User: The target is the nickel-type superoxide dismutase maturation protease from an Acidobacteriota bacterium, or possibly one domain of it.

Target: MLIGLGLFRRVRVSGHSMSPLLNDGDEVLVNMKAYVKSAPQMGDLVLSRHPLKRDLHIIKKVERMEPDGRLHLHGINHLESTDSRSFGAVGVRSILGKVVSIVATKTS

Starting minibinder: QIEVDFRNRESIIRAARIIAEAIRNARPFGNFGARRLSEEQAELLIEVAEHLSDEEYDAFVEALERQ

Structure prediction before any mutation:
Amino acid sequence: MLIGLGLFRRVRVSGHSMSPLLNDGDEVLVNMKAYVKSAPQMGDLVLSRHPLKRDLHIIKKVERMEPDGRLHLHGINHLESTDSRSFGAVGVRSILGKVVSIVATKTS
Amino acid sequence: QIEVDFRNRESIIRAARIIAEAIRNARPFGNFGARRLSEEQAELLIEVAEHLSDEEYDAFVEALERQ
Repeated sequence: MLIGLGLFRRVRVSGHSMSPLLNDGDEVLVNMKAYVKSAPQMGDLVLSRHPLKRDLHIIKKVERMEPDGRLHLHGINHLESTDSRSFGAVGVRSILGKVVSIVATKTS
Repeated sequence: QIEVDFRNRESIIRAARIIAEAIRNARPFGNFGARRLSEEQAELLIEVAEHLSDEEYDAFVEALERQ
């Protein structure tokens, strides 16, 4: 039985691949169970494992889906995003959760 | 501010429902239907969700994501 840890997770955005939607230093809330019973959909913002860098997590948009169920993940900042245009489609098992909100943060 | 007694199941479930309604009514963020949350709302949501069973969590998430 899992209690509490990993259900909703605050994740700090690093980098510029999702600018201006999400900027470096923003925090988002990720539903870590979003895809336990449902598949990712086109247009979802997702937290995913990087397919080539074992400990790196990325936030991207699901741009399209392959017939075999793999997903093309794209950042919206074309100049700064390294994503499926470079590393190809990713398997659904790489998807960790769905970004559901941005958290307003105190600056002080 | 929502009063929550984390030793009382009814209080937890009521809080989850109230939070979901508040978030659903919050200002939209971007074009994909997500909501902008205050720091307090995010912290309370995380804490409340940690006390839910899988079934309660599923219902809570469905309420939260309904447009």

Expert: All structures and outcomes here are computed predictions, untested by experiment.

User: What happens with R to N at position 36 and E to D at 43 in the binder?

Expert: The pair is predicted to be beneficial and becomes the template, the design to beat. The start has no reliable placement, whereas now D43, in the binder's second helix, forms a salt bridge with target R10, and loop residue N36 grazes target I102. The charge pairing may anchor the helix, but neither swap is tested alone.

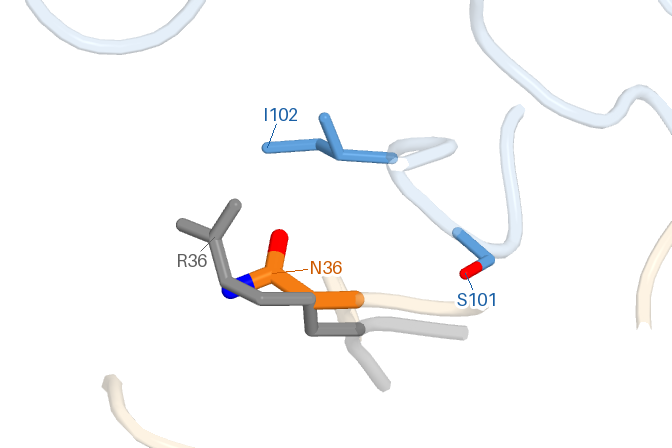
R to N at position 36 near target S101 and I102, with the old side chain gray, the new one orange and target residues blue. In every panel, a dashed line is a polar contact in that particular model; the text goes by what most predictions agree on, which may be fewer bonds.

User: How about N to V at 36, A to Y at 42 and V to T at 61?

Expert: This variant is predicted to bind far worse, with no dependable pose. Binder A42 sits against target R10 and V103, where a tyrosine ring may not fit, though the other swaps could contribute.

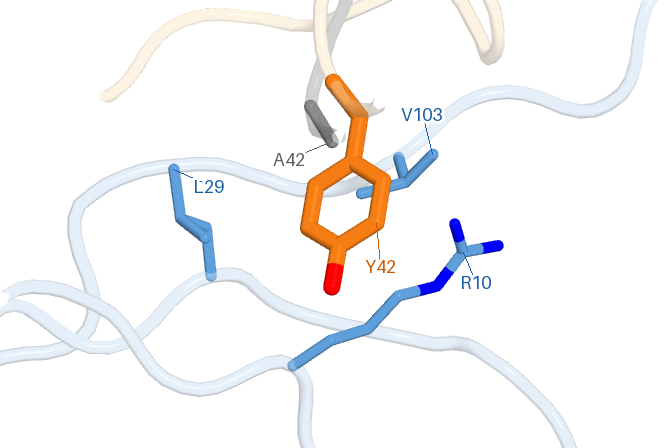
A to Y at position 42, with target R10, L29 and V103.

User: And R to M at 35, A to Q at 49 and E to G at 50?

Expert: It is inferior by the score, and its placement is uncertain. Binder A49 rests on target L7 and F8, a greasy patch that may disfavor polar glutamine. Glycine could also loosen the second helix.

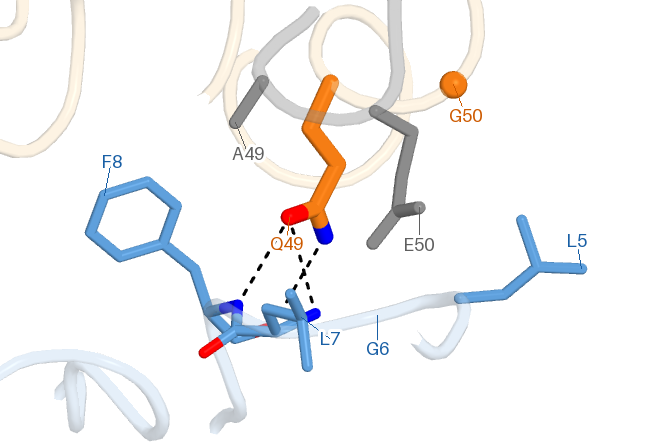
A to Q at position 49 and E to G at 50, with target L5, G6, L7 and F8.

User: What about F to Y at 32 with E to L at 50?

Expert: These are predicted to be neutral, so the template stays. The ring at binder position 32 keeps target L21 and adds I102, while position 50 remains peripheral. Binder L45 loses target L29, perhaps offsetting the gain.

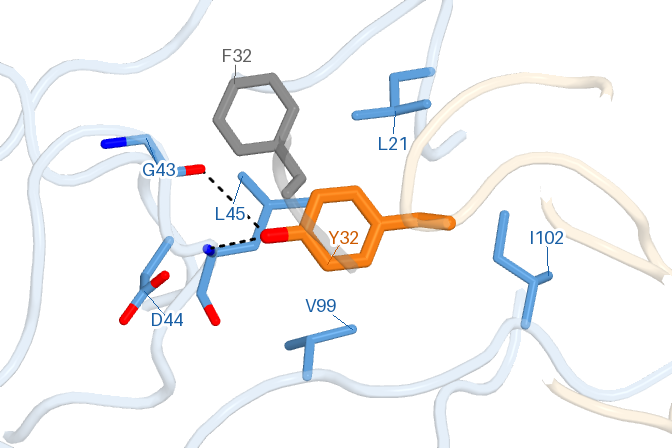
F to Y at position 32, the old binder overlaid on the new pose, with target L21, L45 and I102.

User: Suppose F to Y at 32 comes with A to E at 49 and Y to R at 57?

Expert: That is predicted to be deleterious, and no clear pose emerges. Binder A49 and Y57 both lie against target L7 and F8, so putting charges on that nonpolar surface is a plausible cause.

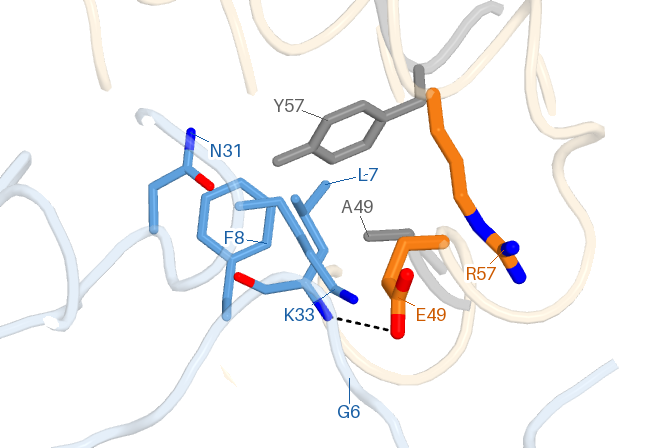
Y to R at position 57 and A to E at 49, with target L7, F8, N31 and K33.

User: D to Y at 58 and F to W at 60?

Expert: Predicted binding is worse, without a trustworthy placement. In the binder's third helix, tyrosine cannot keep the salt bridge from D58 to target K37, and tryptophan may crowd target F8, which binder F60 touches.

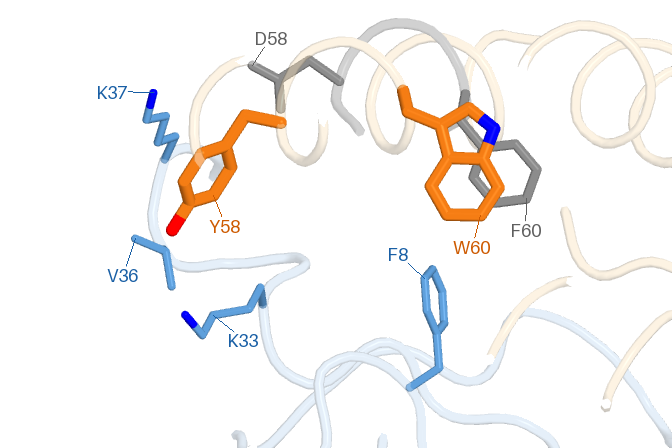
D to Y at position 58 and F to W at 60, with target F8, K33 and K37.

User: What of A to N at 34, N to R at 36 and Y to Q at 57?

Expert: This variant is superior by the score and becomes the template. The binder's restored R36 lies against target I102 and A104, its Q57 keeps only target L7, and its N34 makes no lasting contact. Binder P28 and F29 gain target L45 and L21 respectively, suggesting a better seated loop, though no single swap can be credited.

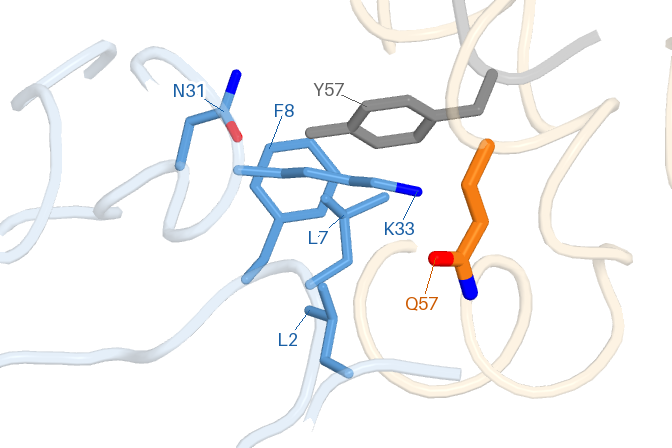
Y to Q at position 57, with target L7, F8, N31 and K33.

User: L to I at 45, D to E at 54 and L to M at 64?

Expert: Together they are predicted to bind better, and all carry forward. Binder I45 reaches target L29 as well as F8, binder M64 stays on target F8, and binder E54 is free of the interface. Fuller hydrophobic packing may explain the gain.

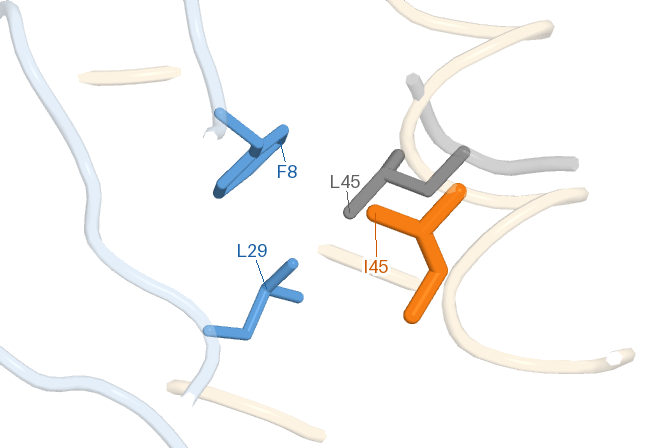
L to I at position 45, with target F8 and L29.

User: Q to W at 57 and F to W at 60?

Expert: The pair is far inferior by the score. Binder W57 adds target N31 and K33, but binder W60 loses target L7. Binder I23 and F29 lose packing too, so the bulky rings may shift the whole binder.

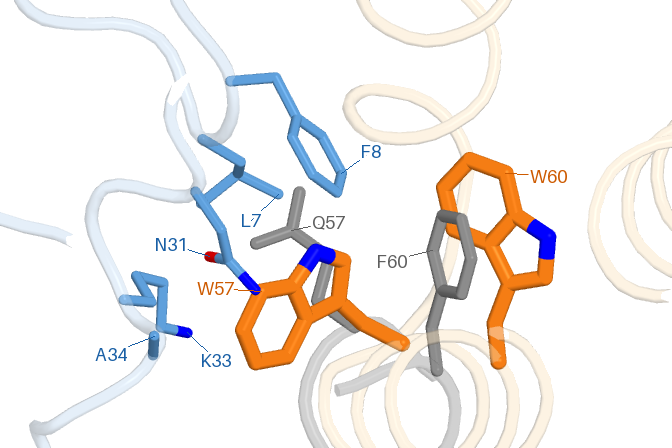
Q to W at position 57 and F to W at 60, with target L7, F8, N31 and K33.

User: What does I to L at 19 do?

Expert: It is predicted to be beneficial and joins the template. Neither side chain at this first-helix position steadily touches the target, so the effect is probably indirect. Backbone hydrogen bonds appear from binder I23 to target S101 and from binder A26 to target I102, suggesting a better fit against that strand.

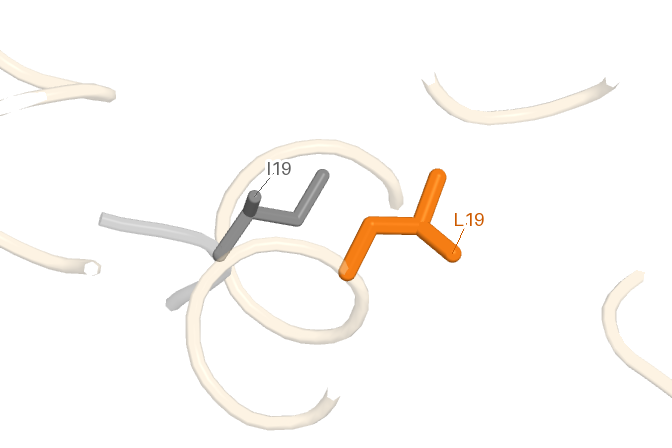
I to L at position 19, with no target residue near enough to show.

User: P to R at 28, F to L at 29 and M to K at 64?

Expert: These are predicted to be strongly deleterious. In the template, binder P28 touches target L45, V100 and I102; binder F29 touches target L21, L45 and K61; and binder M64 touches target F8 and V100. No replacement holds a contact, and both recently gained hydrogen bonds vanish. These largely nonpolar sites probably resist charge.

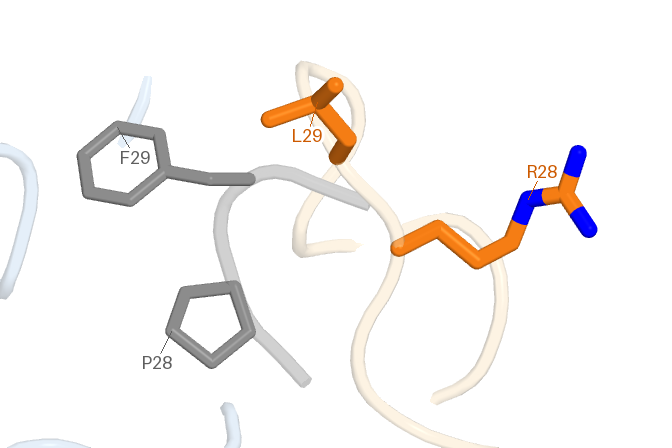
P to R at position 28 and F to L at 29, with the old binder overlaid on the new pose and no target residue nearby.

User: A to V at 49?

Expert: The score is about level, and the template keeps alanine. Valine covers the same target residues, L7 and F8, so a slightly larger nonpolar group seems tolerated.

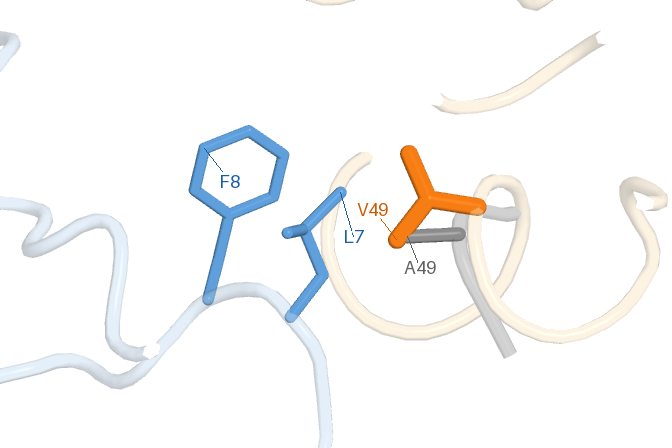
A to V at position 49, with target L7 and F8.

User: A to I at 26?

Expert: It is predicted to bind worse. Binder A26 bonds backbone to backbone with target I102, whereas isoleucine only brushes target S101. Binder I23 loses its hydrogen bond too, as if the extra bulk holds the chains apart.

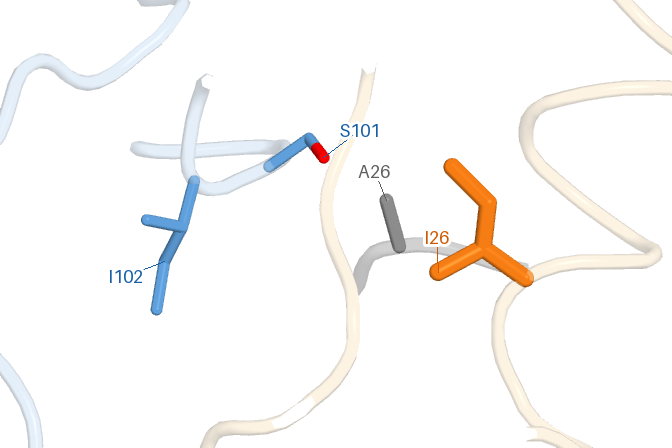
A to I at position 26, with target S101 and I102.

User: And A to N at 26?

Expert: Asparagine is far inferior by the score. The same two hydrogen bonds go, and binder L37 leaves target L29. With both a polar and a nonpolar replacement losing ground, size looks like the constraint.

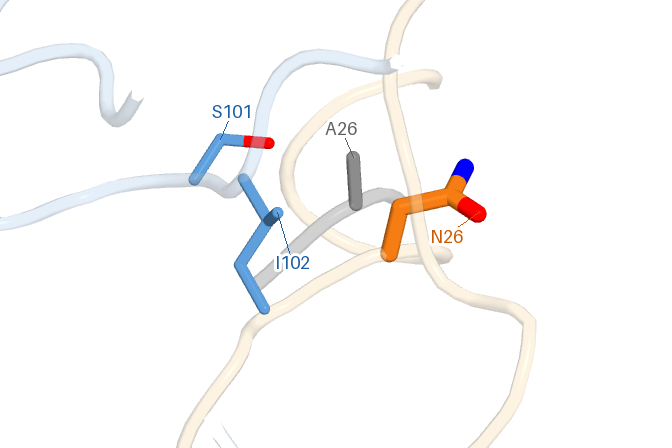
A to N at position 26, with target S101 and I102.

User: R to K at 27?

Expert: The swap is predicted to be deleterious. Both residues are positive and only skim target V100 and S101 from the binder's loop, so the contacts do not explain it.

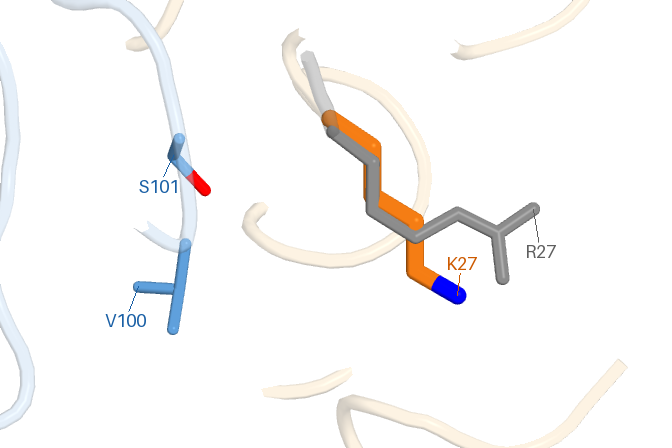
R to K at position 27, with target V100 and S101.

User: I to M at 23?

Expert: This is predicted to be neutral and is not kept. Methionine trades target L29 and V100 for F8 while preserving the backbone bond to target S101, apparently an even exchange.

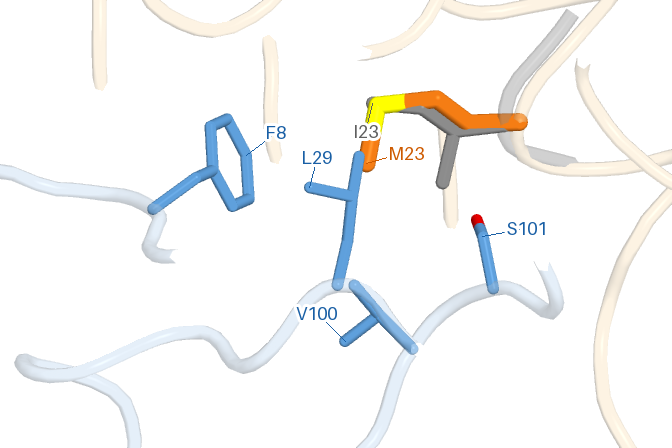
I to M at position 23, with target F8, L29, V100 and S101.

User: R to P at 27?

Expert: Proline is predicted to bind far worse. It only grazes target V100, and its rigid ring probably reshapes the loop. Binder A26 bonds to target S101 instead of I102, binder I23 loses its hydrogen bond, and binder R36 loses a salt bridge with target D26.

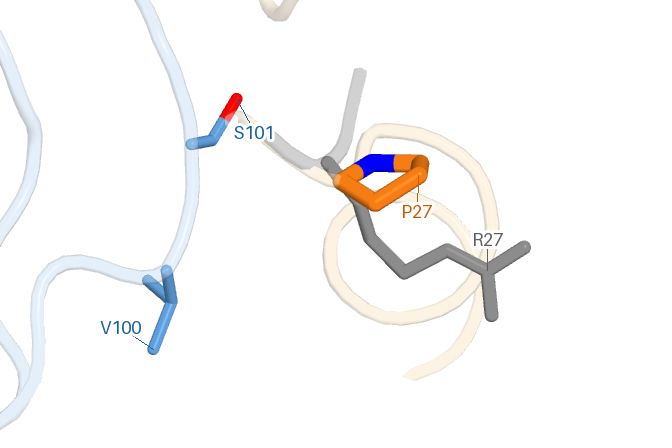
R to P at position 27, with target V100 and S101.

User: Which design comes out best, and what does this target want?

Expert: The best is the template completed by I to L at 19, far superior to the start by the score and with a confidently predicted interface.

Best design: QIEVDFRNRESIIRAARILAEAIRNARPFGNFGNRRLSEEQADLIIEVAEHLSEEEQDAFVEAMERQ

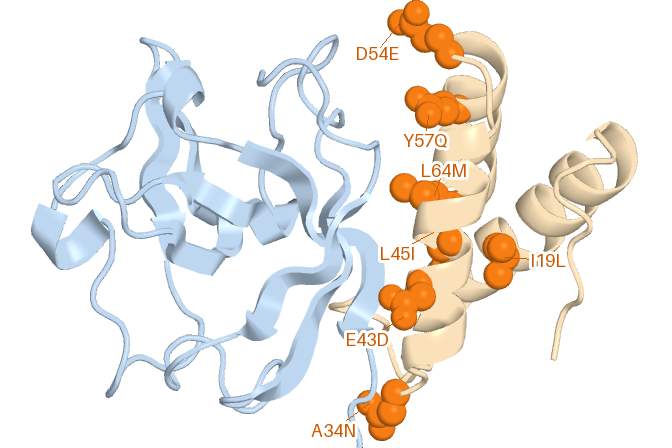
The final complex, with the target pale blue, the binder pale orange and side chains that differ from the start as orange spheres.

The predictions favor nonpolar cover for target L7, F8 and L29, supplied by binder I45, I46, A49, F60, V61 and M64, and for target L21, L45 and V100, supplied by binder P28 and F29. They favor backbone hydrogen bonds from binder I23, A26 and L37 to the target stretch from S101 to A104, with alanine at binder position 26, arginine at 27 and leucine at 19. Complementary charges complete the site: binder E39 and D43 meet target R10, binder R36 meets target D26, and binder E65 meets target K98.

They disfavor larger side chains at binder position 26 and lysine or proline at 27. Less certainly, since these swaps come only in combinations, they disfavor bulky rings at binder positions 42 and 60, polar residues at 49, and charges at 28 and 64.